Student: The target is arsenate reductase from Gemmatimonadota.

Target sequence: MMKRTVLFLCTKNSARSQMAEAILNYRGGDRFTAYSAGSSPAEAIHPAAALILSDAGHDMADRKPKPMNAFANVKMDFVITLCDNMKESCPVFPGQPVLAHWGMPDPAEIKGSEAEKAQAFKKTMLEISQRISLFLNIPMEKLDRMAIEKKVSEIGAQTFN

Starting minibinder: SDKEEELFDEAFELIFEYGDNPGSEKTLKKMIDVAERAGKESEELNKIIIKIFLAAIKYYDAQ

Computed backbone of the complex, before any changes:
Amino acid sequence: MMKRTVLFLCTKNSARSQMAEAILNYRGGDRFTAYSAGSSPAEAIHPAAALILSDAGHDMADRKPKPMNAFANVKMDFVITLCDNMKESCPVFPGQPVLAHWGMPDPAEIKGSEAEKAQAFKKTMLEISQRISLFLNIPMEKLDRMAIEKKVSEIGAQTFN
Amino acid sequence: SDKEEELFDEAFELIFEYGDNPGSEKTLKKMIDVAERAGKESEELNKIIIKIFLAAIKYYDAQ
Repeated sequence: MMKRTVLFLCTKNSARSQMAEAILNYRGGDRFTAYSAGSSPAEAIHPAAALILSDAGHDMADRKPKPMNAFANVKMDFVITLCDNMKESCPVFPGQPVLAHWGMPDPAEIKGSEAEKAQAFKKTMLEISQRISLFLNIPMEKLDRMAIEKKVSEIGAQTFN
Repeated sequence: SDKEEELFDEAFELIFEYGDNPGSEKTLKKMIDVAERAGKESEELNKIIIKIFLAAIKYYDAQ
């Protein structure tokens, strides 16, 4: 059975989209292959994202952010944007993917104490984990494309307190 | 374990402490202390913590 492809996008591809890629591949790798990219990729994964993913059992320290054109020739079933500036400016990818927006703040931009900055990364990972759980529970084999697109988009509107 | 969770929390805060003042000898000494304490828990935890600290040093020194 062919796996469905999912591309997560944020601006830097250093925290949010790296977390989403890792979590979906780990939890749903039998059904999905996840990738991530950025519109302006950073030089490296943010070390706090690498640490929190390592704590969760993911080996992420050597991952390198990638530009979106790395996937220009890859058929994508889903393209999911994680930052607000890409919601309406997402480029066209081959395969007519289902487009959805799961906007969340960049934890690297949070101001405050060291503990508050660490908490922002933990919160981001939790919110991504919760959205991926909802995504994995969609009965995609029983739904047409329009129903899938609606359900995936509704995940983006979900609030987590 | 409680000890492992504490060490990860300390590592988190040291990453941001280093980012606020890259090259800080005080922060580097704290990183060494955390890595040594991680080694008392397991060799695997020590390797993870050292790898993350070296990545943070490289990341912020390049800024």

Tutor: Every structure and binding effect here is computed, not measured.

Student: How does the binder fare with I15→Y/E17→K?

Tutor: That candidate scores far below the start. Binder I15 lay against target P47 and L51, and binder E17 near target E114; now no reliable binding mode emerges. Tyrosine may be too bulky, but the two edits cannot be separated.

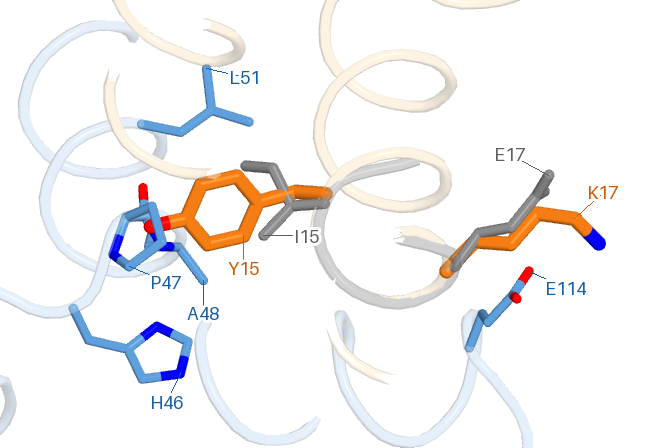
I15→Y/E17→K overlaid on the earlier pose, with old side chains gray, new ones orange, and target residues, including P47, L51 and E114, blue. The close-ups each come from a single predicted structure, whose polar contacts are dashed; the text follows the consensus of the predictions, so the two can differ.

Student: What about A56→E in helix 3?

Tutor: It is predicted to be severely damaging. Binder A56 rested on target P47, and the glutamate version cannot be placed with confidence. A long, charged side chain probably suits that nonpolar ring poorly.

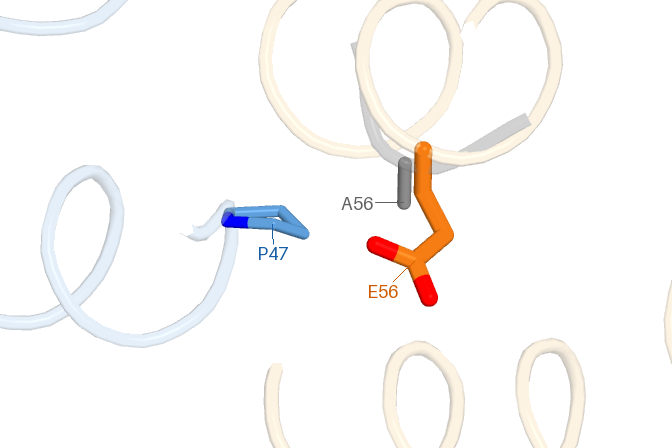
A56→E overlaid on the earlier pose beside target P47.

Student: And Y60→F, one turn along?

Tutor: It scores above the start and becomes the incumbent, the design that further edits build on. The tyrosine only grazed target H46 and P47, whereas phenylalanine settles against P47. Shedding the polar hydroxyl plausibly lets the ring sit closer.

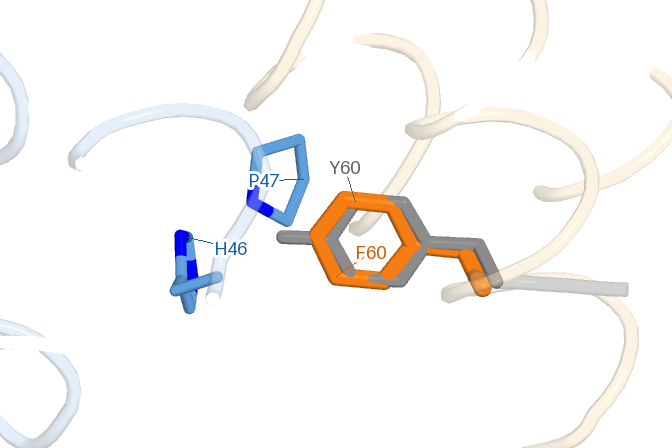
Y60→F beside target H46 and P47.

Student: What does A56→I do?

Tutor: It is expected to hurt badly. Isoleucine still meets target P47, but contacts shift along helix 1, where binder E13 leaves target E114 and binder F16 leaves target A48. Since a nonpolar replacement also suffers, size looks like the constraint.

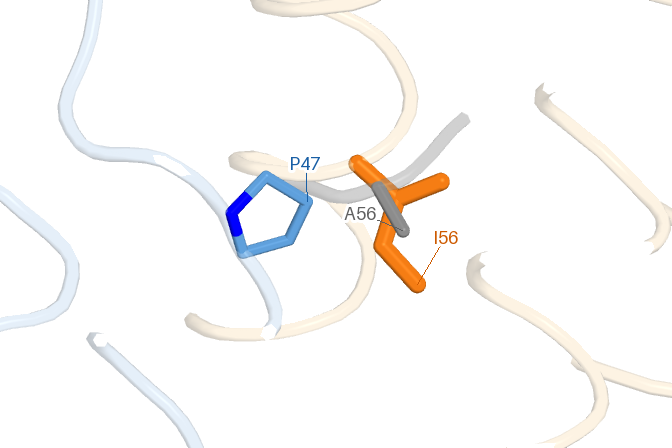
A56→I beside target P47.

Student: How about K51→Y/I52→M?

Tutor: The pair scores far below the incumbent. Binder K51 formed salt bridges with target D59 and D62, while tyrosine finds no lasting partner. Methionine keeps the isoleucine's contacts with target A50 and L51. Lost charge pairing, the longer methionine or both could be responsible.

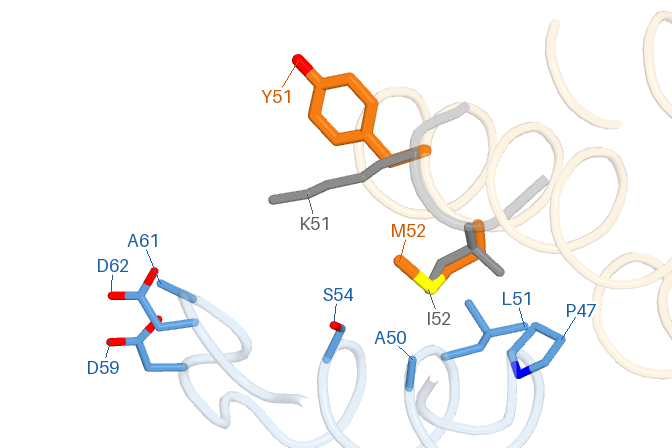
K51→Y/I52→M near target A50, L51, D59 and D62.

Student: And I15→T/I48→S?

Tutor: This is predicted to be tolerated, without displacing the incumbent. Threonine keeps target P47 but gives up L51, and binder position 48 only brushes target S54 either way. New contacts from binder K58 and Y59 to the target stretch from A42 to A44 may offset the loss.

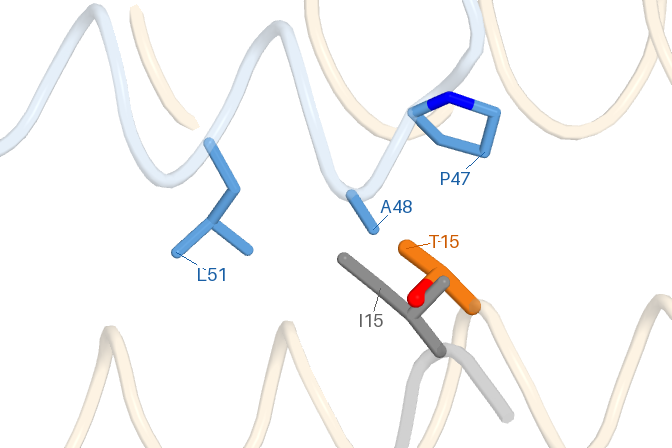
I15→T beside target P47, A48 and L51.

Student: What happens with D9→L/I52→M?

Tutor: It is computed to be strongly unfavorable. Binder D9 paired with target K122, and binder I52 touched target A50 and L51; the candidate has no dependable pose. Leucine cannot form that salt bridge, though the methionine, shared with another poor candidate, is also suspect.

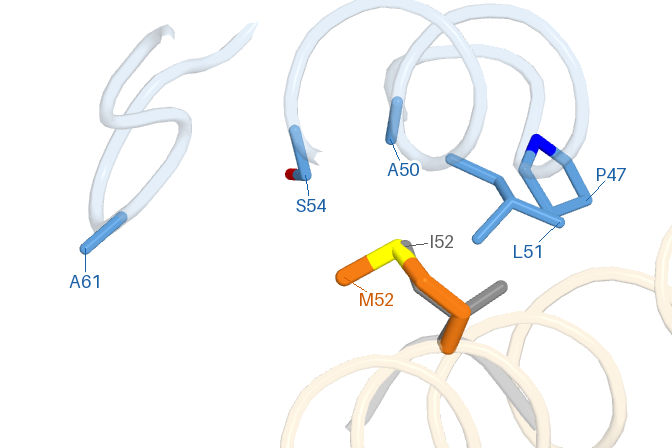
Binder I52→M near target A50, L51 and S54.

Student: What about F12→K/A56→W?

Tutor: This candidate falls far below the incumbent, with no trustworthy placement on the target. Binder F12 occupied a largely nonpolar patch formed by target A48, L51, I52, A118 and K122. Lysine would bring a like charge toward K122, and tryptophan would probably crowd target P47. Either might be enough.

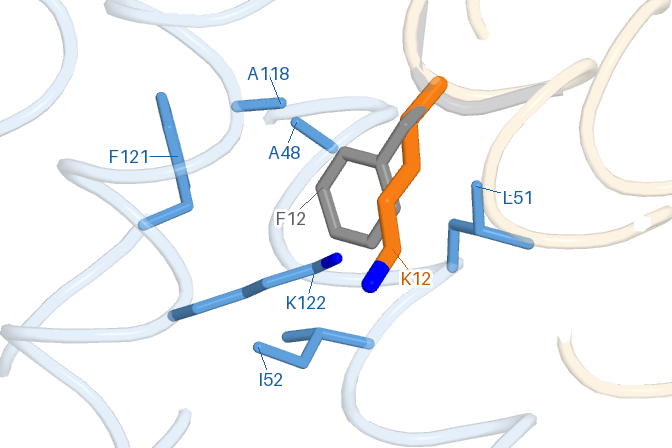
F12→K overlaid on the earlier pose among target A48, L51, I52, A118 and K122.

Student: And F60→R?

Tutor: It is expected to hurt. The phenylalanine's contact with target P47 disappears, and arginine makes no steady replacement. The bridge from binder D9 to target K122 also goes. The proline seems to prefer a nonpolar neighbor, and binder F60 stays.

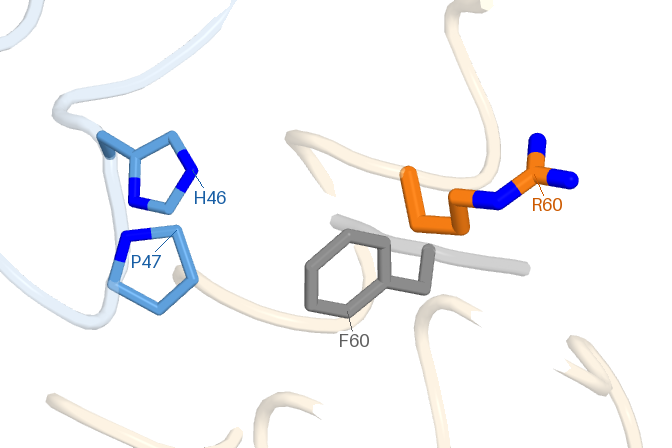
F60→R beside target H46 and P47.

Student: How does F12→L fare?

Tutor: It is predicted to be highly advantageous, and joins Y60→F in the new incumbent. Leucine touches the same target residues as phenylalanine: A48, L51, I52, A118 and K122. Binder E13 also gains target A115. These contacts hardly explain so large a gain, but a smaller, more flexible nonpolar side chain may fit better between the target's helices.

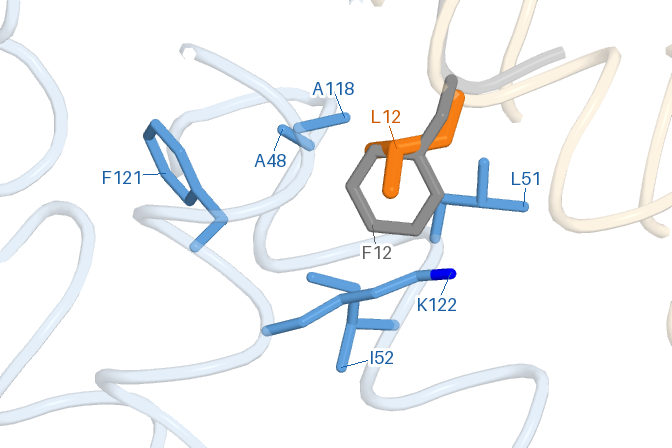
F12→L among target A48, L51, I52, A118 and K122.

Student: What of A56→V/Y59→I?

Tutor: Together they score far below the incumbent. Valine still meets target P47, while isoleucine retains target A44 and P47 but loses the tyrosine's contact with H46. Crowding at binder position 56 would match the earlier candidates, although this pair does not isolate it.

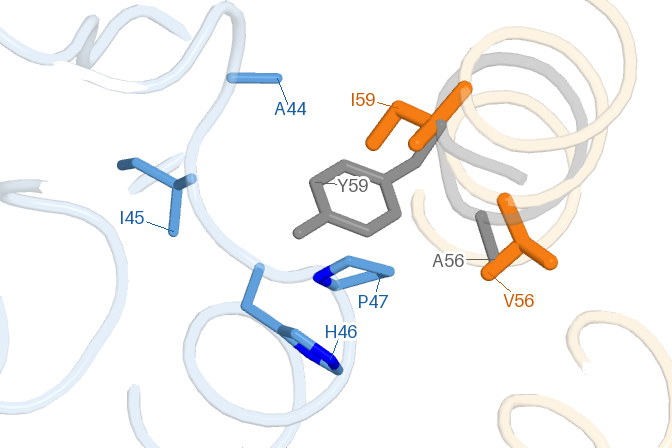
A56→V/Y59→I beside target A44, H46 and P47.

Student: And I32→E in helix 2?

Tutor: It is computed to be about neutral and is not carried forward. Neither side chain makes lasting contact with the target, which probably explains why adding a charge matters so little.

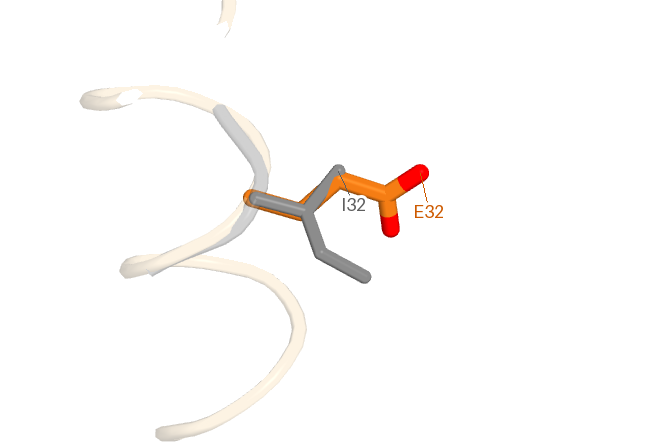
I32→E, with no target residue near enough to draw.

Student: What does D20→R/Y59→V do?

Tutor: It is predicted to be very damaging. Binder D20 bridged to target K117 while sitting near the like-charged E114; arginine bridges to E114 instead. Valine keeps only target P47, dropping A44 and H46. The new charge pair looks reasonable, yet the combination suffers, and either edit could be the cause.

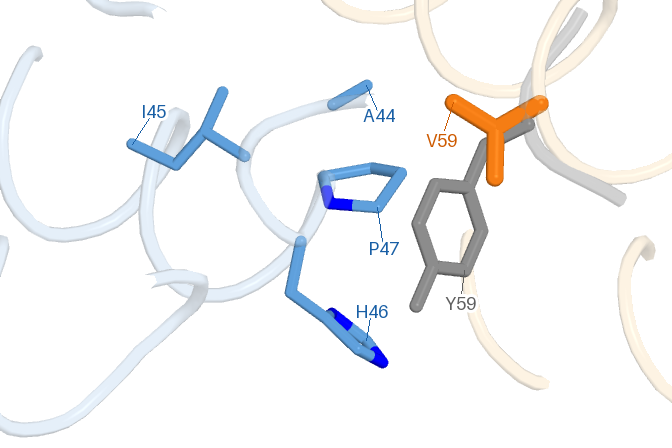
Y59→V beside target A44, H46 and P47.

Student: How about E4→L/I52→A?

Tutor: The pair is expected to help, and both edits enter the incumbent. Binder position 4 has no steady target contact before or after. Alanine keeps target L51 and releases A50, while binder F8 gains target I52 and binder I48 gains target S54. A smaller side chain may let the helices settle closer, though a contribution from binder L4 cannot be excluded.

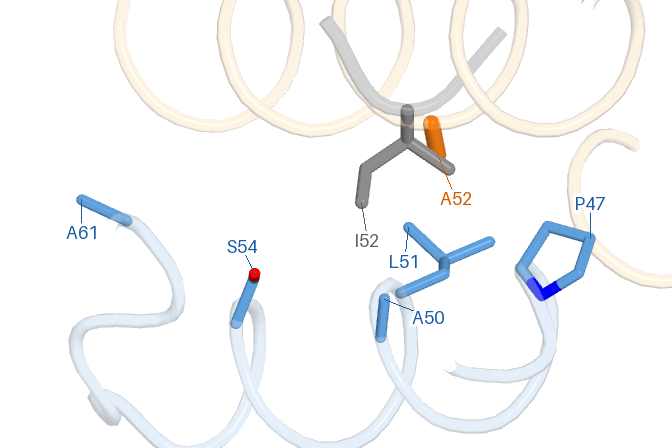
Binder I52→A near target A50, L51 and S54.

Student: And I15→S?

Tutor: It scores far below the incumbent. Isoleucine covered target P47, A48 and L51, whereas serine reaches only P47. The tolerated threonine also reached only P47, so lost contacts are not the whole explanation. Its extra methyl group may matter, but it also came with another edit in a different background.

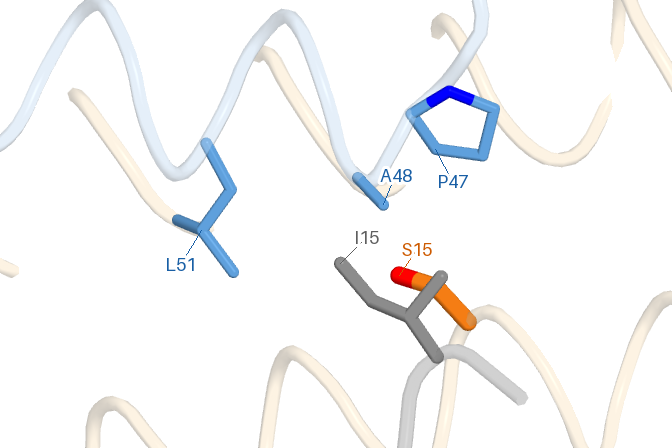
I15→S beside target P47, A48 and L51.

Student: What happens with F16→D?

Tutor: It is computed to be highly unfavorable. The ring spanned target H46, A48, E114, K117, A118 and F121. Aspartate lies against K117 alone and puts a negative charge near E114, so lost nonpolar coverage and repulsion probably both contribute.

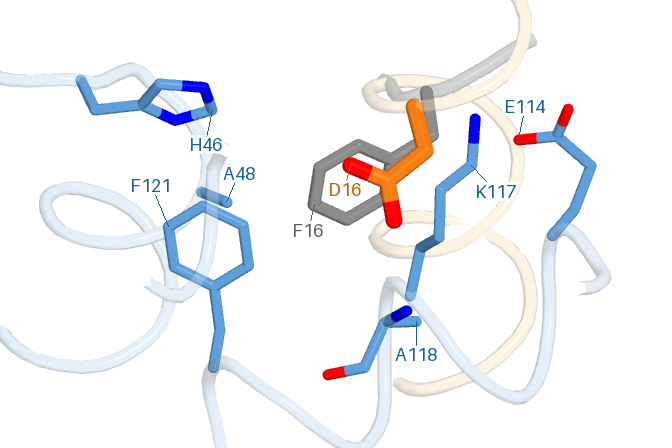
F16→D among target H46, E114, K117, A118 and F121.

Student: What about Y59→L?

Tutor: It scores about level with the incumbent, which keeps Y59. Leucine holds target P47 but loses A44 and H46, and binder F60 slips off P47. Fresh contacts may compensate: binder A55 meets target P47, and binder I48 meets target L51 and D55. An aromatic ring therefore seems optional here.

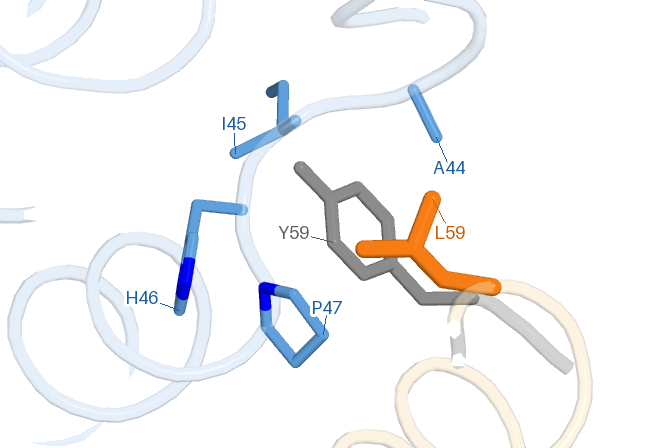
Y59→L beside target A44, H46 and P47.

Student: And F16→L?

Tutor: It is predicted to be tolerated, though F16 stays. Leucine gives up target H46, A48 and E114 but retains K117, A118 and F121. Set against the aspartate result, this suggests that nonpolar coverage of that target helix is what counts.

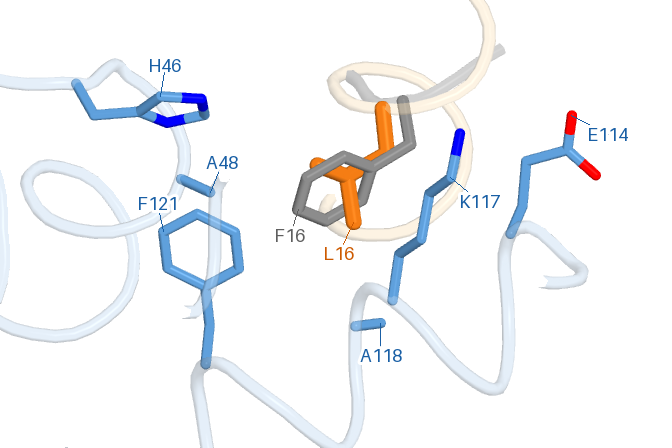
F16→L among target H46, E114, K117, A118 and F121.

Student: How does A52→L fare?

Tutor: It is expected to hurt, so alanine remains. Leucine touches target A50 as well as L51, but binder F8 loses target I52 and binder I48 loses target S54. Those are the contacts that arrived with alanine, supporting the idea that bulk here holds neighboring residues off the target.

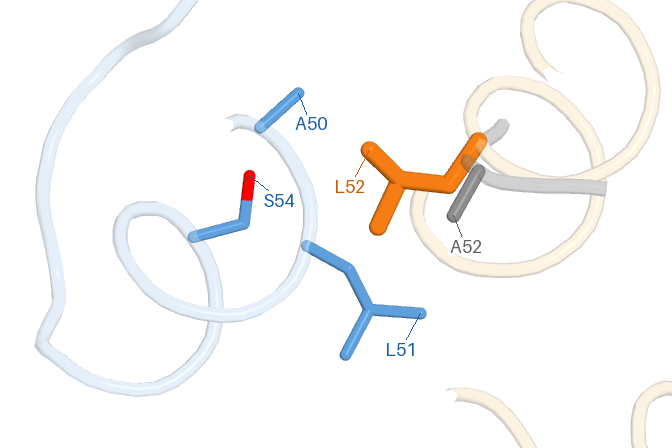
A52→L near target A50, L51 and S54.

Student: Which design comes out best overall?

Tutor: The one carrying E4→L/F12→L/I52→A/Y60→F. It scores far above the start, and its interface is predicted with confidence.

Its sequence: SDKLEELFDEALELIFEYGDNPGSEKTLKKMIDVAERAGKESEELNKIIIKAFLAAIKYFDAQ

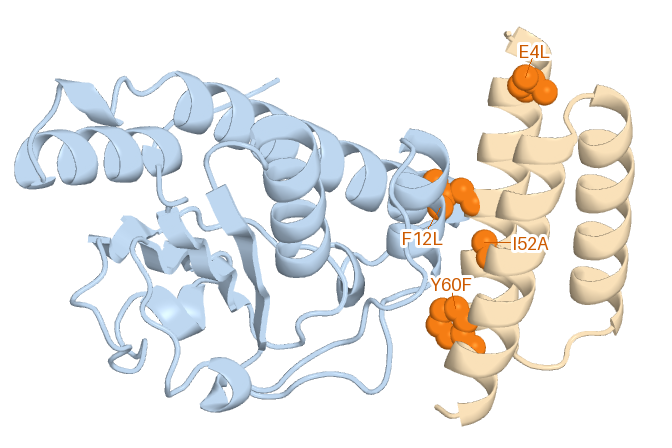
The final complex, with the target pale blue, the binder pale orange, and side chains that differ from the start as orange spheres.

Student: So what does this target want from a binder?

Tutor: The predictions favor a closely fitted nonpolar face built from helices 1 and 3. On helix 1, binder F8, L12 and I15 surround target L51. Position 12 does much better with leucine than phenylalanine, and position 15 appears to suit a branched side chain. Position 16 takes phenylalanine or leucine against target K117, A118 and F121.

On helix 3, they favor alanine at binder positions 52 and 56, facing target L51 and P47 respectively. Phenylalanine at 60 and tyrosine or leucine at 59 complete the surface around that proline. Binder D9 and D20 keep modelled salt bridges to target K122 and K117, though no single edit establishes their value.

The things to avoid are extra bulk at binder positions 52 and especially 56, serine at 15, aspartate at 16 and arginine at 60. Against this surface, a side chain that fits is often predicted to do better than a larger one.